# Mutations in a minibinder against an ArsR family transcriptional regulator

The target was an ArsR family transcriptional regulator from the Rhizobium/Agrobacterium group.

Target sequence: MRSAAENAVYFQQCGQLLNILSNAKRLQVVLTLANGEQSVTHLAHEVNMSQSALSQHLAKMREAGVVRTRRQGLVVYYRLVMPEFIGLLKEVVLYLEANSKKA

Starting binder sequence: PSEELLQKFRDNYDPFFNLYMFIITIDDDDEDEIEEVLELFVEKYPDLLDDFVAWVEYNLENGDDEDSYYEKDLRKALRHARRFRRRYRRRQ

This is the structural model for those sequences.
């Protein structure tokens, strides 16, 4: 069992992750990366986002450790650090679908 | 900017955006790595360095006024590209 101090660290990290995932455009980026690494140019086209907005979202995601970069020639690729985020998002979608039928 | 220049921005969107993203993802004090990326760019696109600088200037002038991350990143890219361009022109 982790100590109280160790648990506080994990709650803080969980909150940071949830904060990153709390934005619809960042969720779109995560879903686009579900199939593996993508170039920044492909991401811009796929999520239909301005260059400014994409740059800012990727910076926040990179600083939070949600995505990582790899460079090859003149192309920057982004990938999810933990692809398990996709499973989490699928569970959220299933929950929303189940609750929308009650409306 | 002239329509000819704006057309160059549209025609070269991908290489310009890729170069910009390269520069902003490298630590600001890692000047050797940033210069290496710029060297690769001029090797592949020898006539586009001035156009890239103009593209960054255009986005800085016409970007969102309240977007401090975007402005900071554009100024970083501009600083490094201008420094490199000055050195590159001396070699020509």
């Amino acid at each position: 069992m982790r100590s109280a101090a160790e648990n506080a660290v994990y709650f803080q990290q969980c909150g940071q992750l949830l904060n990153i995932l709390s934005n619809a455009k960042r969720l779109q980026v995560v879903l686009t990366l579900a199939n593996g690494e993508q170039s920044v140019t492909h991401l811009a086209h796929e999520v239909n986002m301005s260059q400014s907005a994409l740059s800012q979202h990727l910076a926040k995601m990179r600083e939070a450790g949600v995505v990582r970069t790899r460079r090859q020639g003149l192309v920057v690729y982004y990938r999810l650090v933990m692809p398990e985020f996709i499973g989490l998002l699928k569970e959220v979608v299933l929950y929303l679908e189940a609750n929308s039928k009650k409306a | 900017p002239s329509e000819e220049l704006l057309q160059k921005f549209r025609d070269n969107y991908d290489p310009f955006f890729n170069l910009y993203m390269f520069i902003i993802t490298i630590d600001d004090d890692d000047e050797d790595e940033i210069e290496e990326v710029l060297e690769l760019f001029v090797e592949k696109y020898p006539d586009l360095l001035d156009d890239f600088v103009a593209w960054v200037e255009y986005n800085l002038e016409n970007g969102d006024d309240e977007d401090s991350y975007y402005e900071k990143d554009l100024r970083k890219a501009l600083r490094h590209a201008r420094r490199f361009r000055r050195r590159y022109r001396r070699r020509q």

All structures and binding outcomes described here came from computation, not from experiment.

Round 1. The F41K variant was predicted to lose affinity relative to the starting design, which served as the template (the best design so far). F41, on binder helix 2, had lightly touched L74 in a loop of the target. The variant could not be placed reliably on the target, so its contacts were unknown, but a charged lysine was probably a poorer neighbour for leucine than the nonpolar ring had been. F41 was kept.

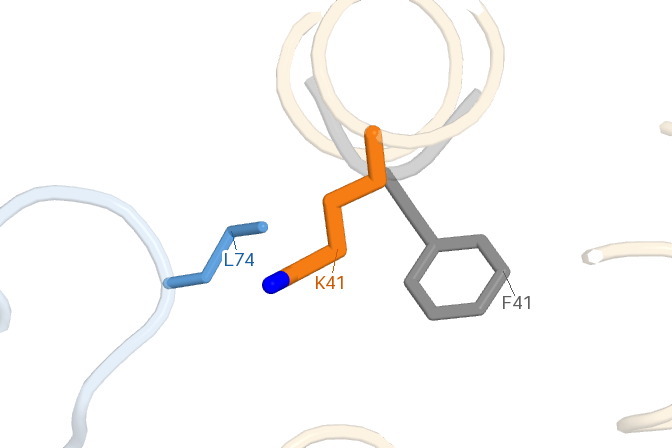
F41K laid onto the template's pose near target L74, with the old side chain in gray, the new one in orange and the target in blue. Dashes in these pictures mark polar contacts in a single prediction; some don't hold up in repeat predictions, and the text doesn't count them.

Round 2. The binder was altered by M21I, and its modelled grip on the target loosened. In the template, M21 reached from helix 1 to pack against target V40, S55 and Y78. No dependable model of the new complex emerged. Isoleucine is also hydrophobic, but it is shorter and branches next to the backbone, so it may have been unable to fill the same space. The mutation was dropped.

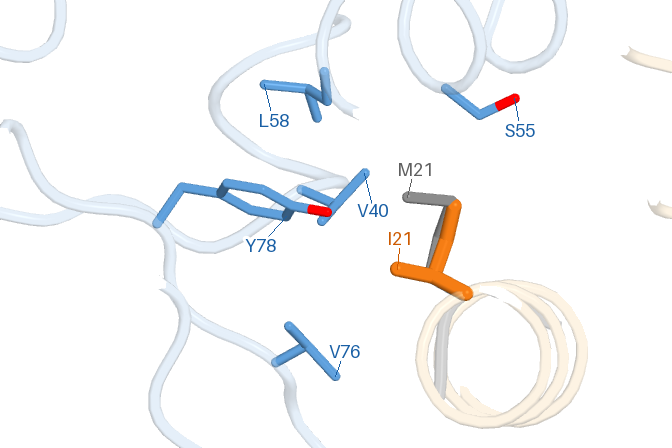
M21I among target residues V40, S55, L58, V76 and Y78.

Round 3. The binder bearing Y69L was predicted to engage the target less tightly than the template did. Y69 lay in a binder loop and only grazed target Q56 and E63. These marginal contacts did not explain the loss, and the variant's position on the target was uncertain. The tyrosine stayed.

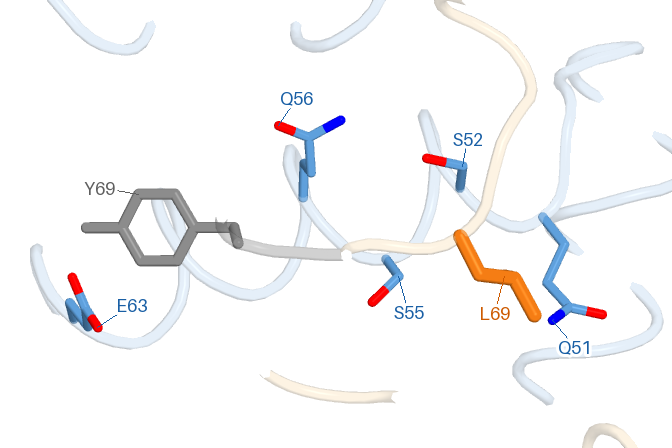
Y69L laid onto the template's pose, with target Q51, S52, S55, Q56 and E63.

Round 4. The M21G variant was computed to be a far weaker binder than the template. Glycine removed the whole side chain that had rested on target V40, S55 and Y78, and no trustworthy binding arrangement was found. The loss exceeded that with isoleucine, suggesting that a poorly shaped hydrophobic group was still better than none. Glycine may also have weakened binder helix 1 by making its backbone more flexible. M21 was retained.

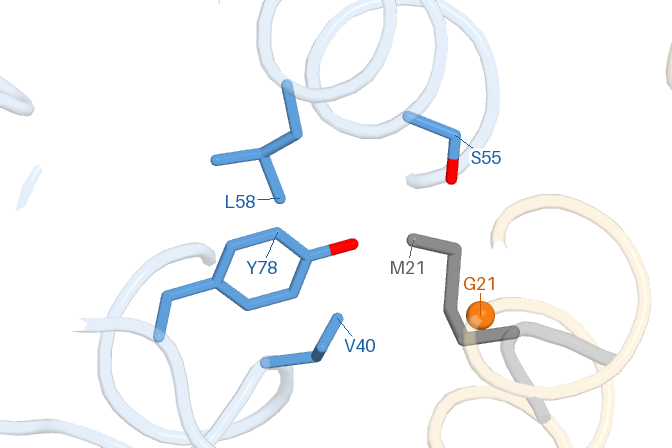
M21G opposite target V40, S55, L58 and Y78.

Round 5. In the N18Y variant, predicted recognition of the target was much poorer. N18, on binder helix 1, had formed a hydrogen bond with target T41, a natural pairing of a small amide with a hydroxyl group. The tyrosine's contacts could not be established. Its long, rigid side chain plausibly gave up that bond and crowded the nearby target surface. The template was unchanged.

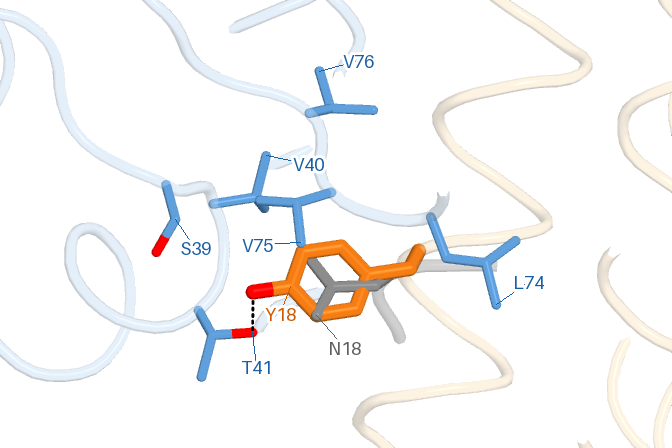
N18Y with target S39, V40, T41, L74, V75 and V76.

Round 6. The computed effect of Y69I was to destabilize the complex. The binder's loop tyrosine had only brushed target Q56 and E63, and the variant gave no reliable structure for comparison. Since leucine and isoleucine both fell short, hydrophobicity alone seemed insufficient here. The ring or its hydroxyl may have helped to shape the loop, and Y69 was again kept.

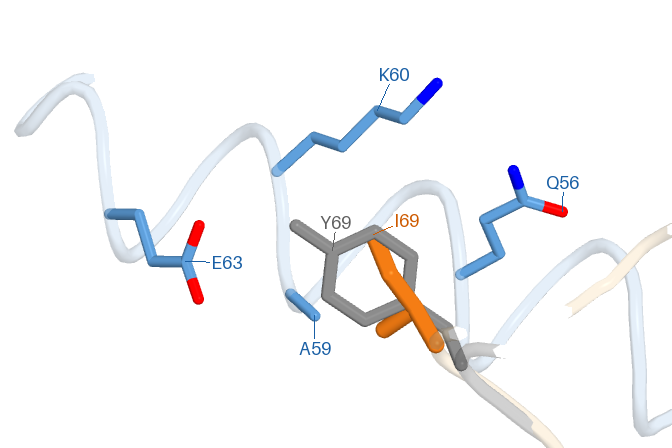
Y69I near target Q56, A59, K60 and E63.

Round 7. The F17I variant was expected to have less affinity for the target than the template had. F17, one helical turn from M21 on the binder, had packed against target V40 and Q51. How the variant sat on the target remained unclear. A flat ring offers a broad face to both valine and glutamine, which the smaller, branched isoleucine probably could not match. The mutation was set aside.

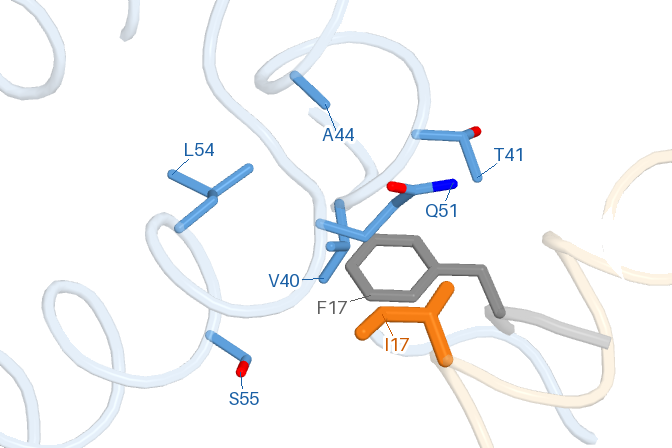
F17I with target V40, T41, A44, Q51, L54 and S55.

Round 8. Introducing E33I loosened the binder's predicted hold on the target. E33, on binder helix 2, had made a salt bridge with R71 on a target strand. Although the new complex could not be modelled with confidence, an uncharged isoleucine cannot form such a pair, so loss of the electrostatic attraction was the likely cause. E33 remained in the template.

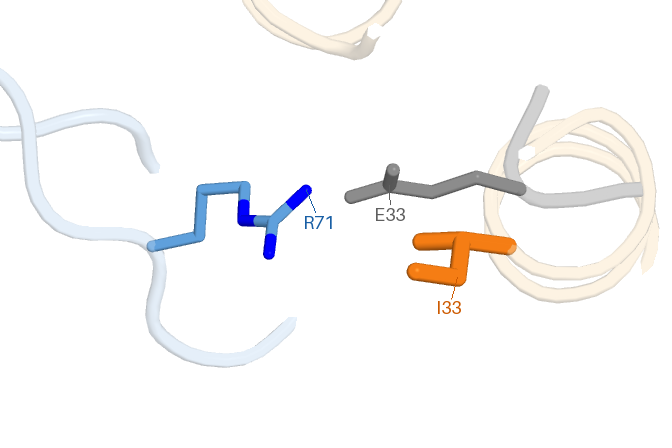
E33I beside target R71.

Round 9. With Y20S, the binder was modelled as engaging the target less tightly than the template did. Y20, on binder helix 1, had made only glancing contact with target S55, and the serine variant had no well-defined placement. So slight a contact did not readily account for the result, though the large ring may have supported neighbouring binder side chains. Y20 was kept.

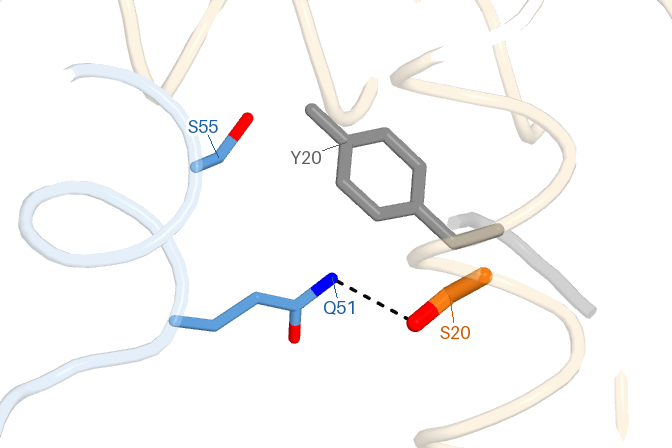
Y20S near target Q51 and S55.

Round 10. The L40V variant was predicted to be a weaker binder than the template. L40, on binder helix 2, had made a hydrophobic contact with target L74. The valine's contacts were uncertain, but with one carbon fewer it may have fallen short of the target loop, and it is also less well suited to a helix. The starting design remained the template.

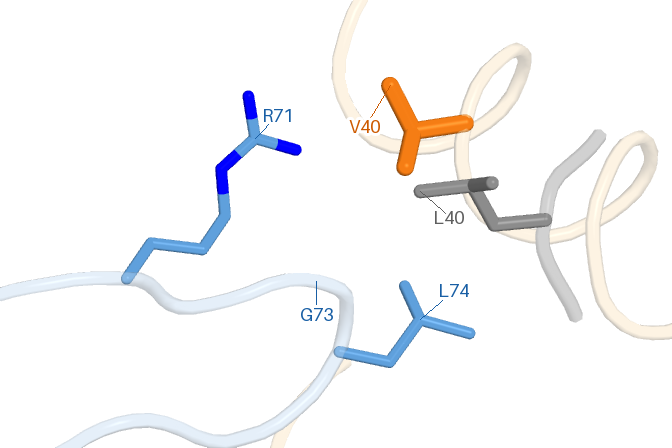
L40V with target R71, G73 and L74.

Round 11. In the F22A variant, computed recognition of the target was far better. F22, on binder helix 1, had pressed against target R71, G73, L74, V75 and V76, whereas alanine only skimmed R71, L74 and V76. New contacts appeared elsewhere: binder E36 formed a salt bridge with target R71, binder V37 packed against the same arginine, and binder Y69 met target A59. The ring, despite its extensive contacts, may have acted as a wedge that kept helix 2 from closing on R71. F22A was carried forward as the new template.

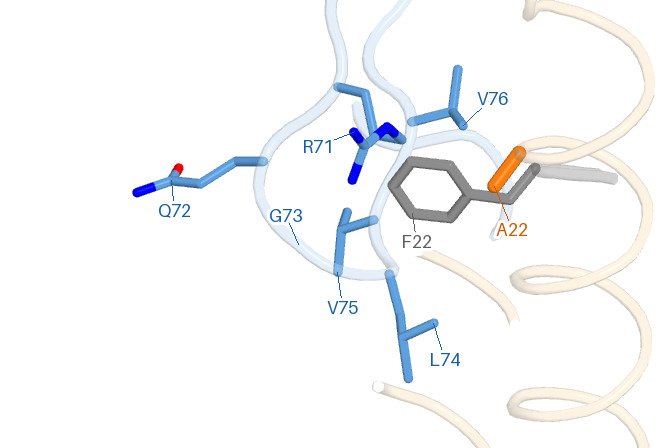
F22A facing target residues R71 through V76.

Round 12. The predicted effect of I24A was to stabilize the complex relative to the F22A template. I24, on binder helix 1, had lightly touched target S55 and R62. Alanine kept only a faint contact with R62, while binder Y20, one turn away, now packed against target S55. Trimming a side chain that contributed little may thus have let its neighbour settle closer, and alanine also favors a helical backbone. The template became F22A/I24A.

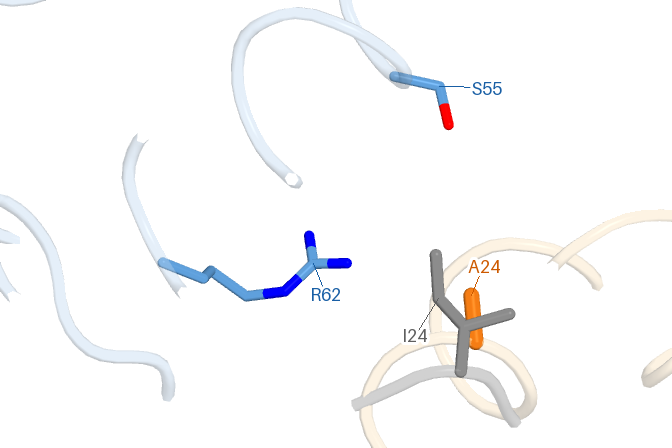
I24A near target S55 and R62.

Round 13. The Y70D variant was predicted to gain affinity over the template. In the binder loop, Y70 had lain against target S52, S55 and Q56, whereas aspartate scarcely reached Q56. Hydrogen bonds formed between binder D14 and target Q51 and, through backbone atoms, between binder T25 and target R62 and between binder D67 and target S52. In exchange, binder Y20 lost its packing against target S55, and binder Y69 its packing against target A59 and K60. Removing the ring probably let the binder reseat on this polar surface, where hydrogen bonding was worth more than the packing given up. The template became F22A/I24A/Y70D.

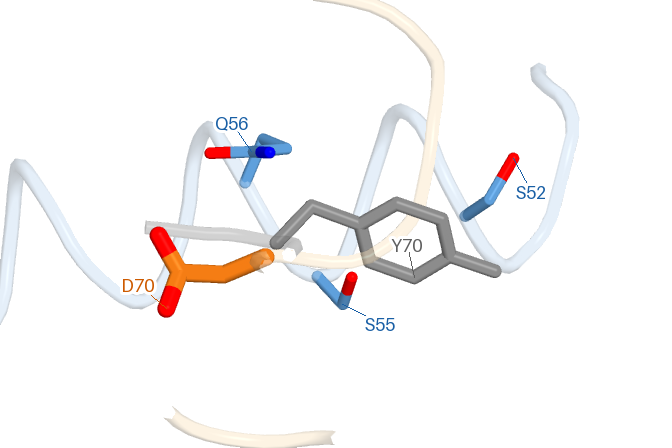
Y70D with target S52, S55 and Q56.

Round 14. The binder was altered by L40F, and its computed grip stayed about as it was. Leucine and phenylalanine both packed from binder helix 2 against target G73 and L74. Taken with the loss on shortening to valine, this suggested that the position needed at least the reach of leucine but gained nothing from extra bulk. The template kept L40.

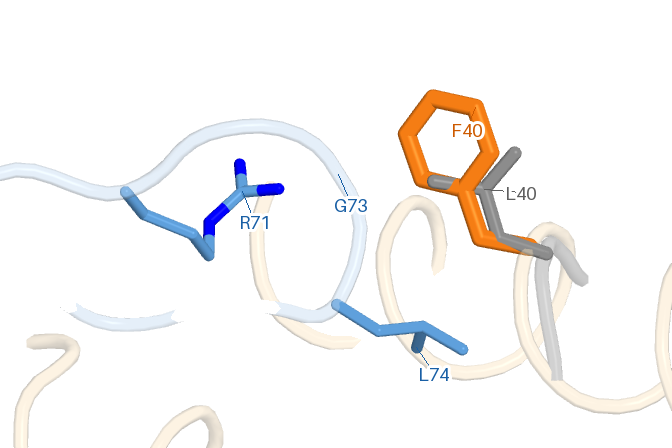
L40F beside target R71, G73 and L74.

Round 15. The binder bearing A22Y was expected to engage the target less tightly than the template did. Tyrosine packed against target R71, L74 and V76, which alanine had only grazed. Binder T25 also gained hydrogen bonds to target R71, and binder K44 packed against target L74. However, R71 lost its salt bridge with binder E36 and its packing with binder V37, both of which had appeared with F22A. An aromatic ring at position 22 therefore seemed to displace interactions more valuable than those it added. A22 was retained.

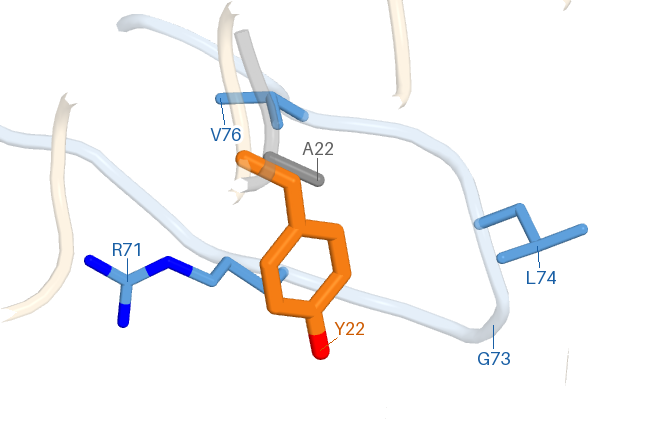
A22Y with target R71, G73, L74 and V76.

Round 16. The F41Y variant differed little from the template in predicted binding. Both rings packed from binder helix 2 against target L74, and the added hydroxyl found no new partner on the target. Since lysine had fared worse at this position, the aromatic surface was probably what mattered. The mutation was not adopted.

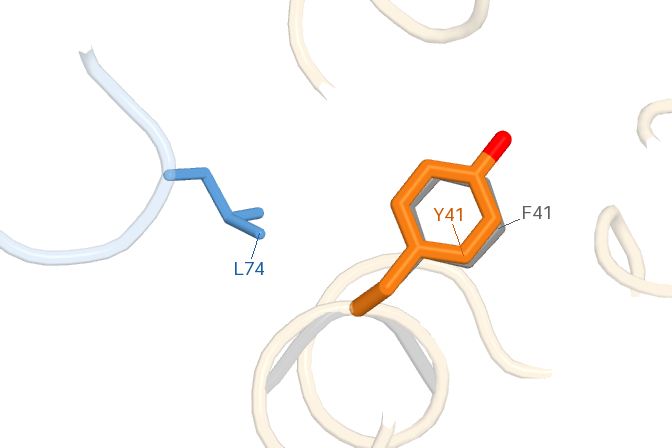
F41Y next to target L74.

The best design overall was F22A/I24A/Y70D, which had a confidently modelled interface and was predicted to bind far better than the starting design.

Final binder sequence: PSEELLQKFRDNYDPFFNLYMAIATIDDDDEDEIEEVLELFVEKYPDLLDDFVAWVEYNLENGDDEDSYDEKDLRKALRHARRFRRRYRRRQ

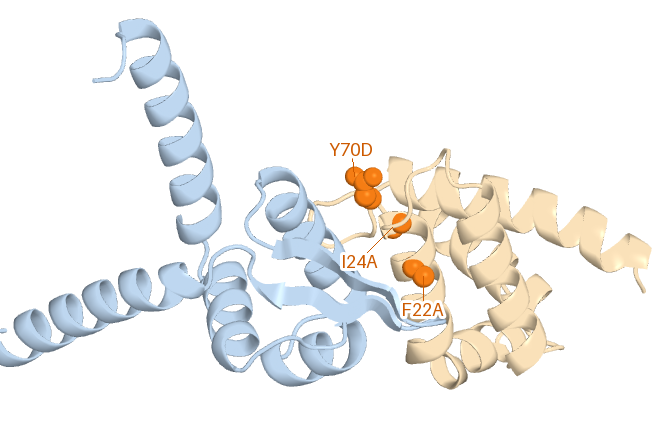
The final complex, with the target in pale blue, the binder in pale orange and the side chains changed by F22A/I24A/Y70D as orange spheres.

The predictions favored a binder whose helix 1 covered target V40 with well-fitted hydrophobic side chains: phenylalanine at 17, which also met target Q51, and a long, flexible methionine at 21, which also reached target S55 and Y78. Hydrogen bonds from binder D14 to target Q51 and from binder T25 to target R62 flanked this patch. On helix 2, they favored acidic residues at 33 and 36 to pair with target R71, with binder V37 packed alongside. Target L74 was best served by leucine or phenylalanine at binder position 40 and an aromatic ring at 41. In the binder loop, D67 and S68 made backbone hydrogen bonds to the target helix bearing S52, A53 and Q56, and Y69 packed along that helix.

Elsewhere on the binder, the predictions preferred smaller side chains: alanine at 22 above all, alanine at 24 and aspartate at 70, each of which apparently allowed better contacts at other positions. They disfavored aromatic rings at 22 and, as tested in the starting design, tyrosine at 18, serine at 20, lysine at 41, loss of the charge at 33, and shorter replacements at 17, 21, 40 and 69.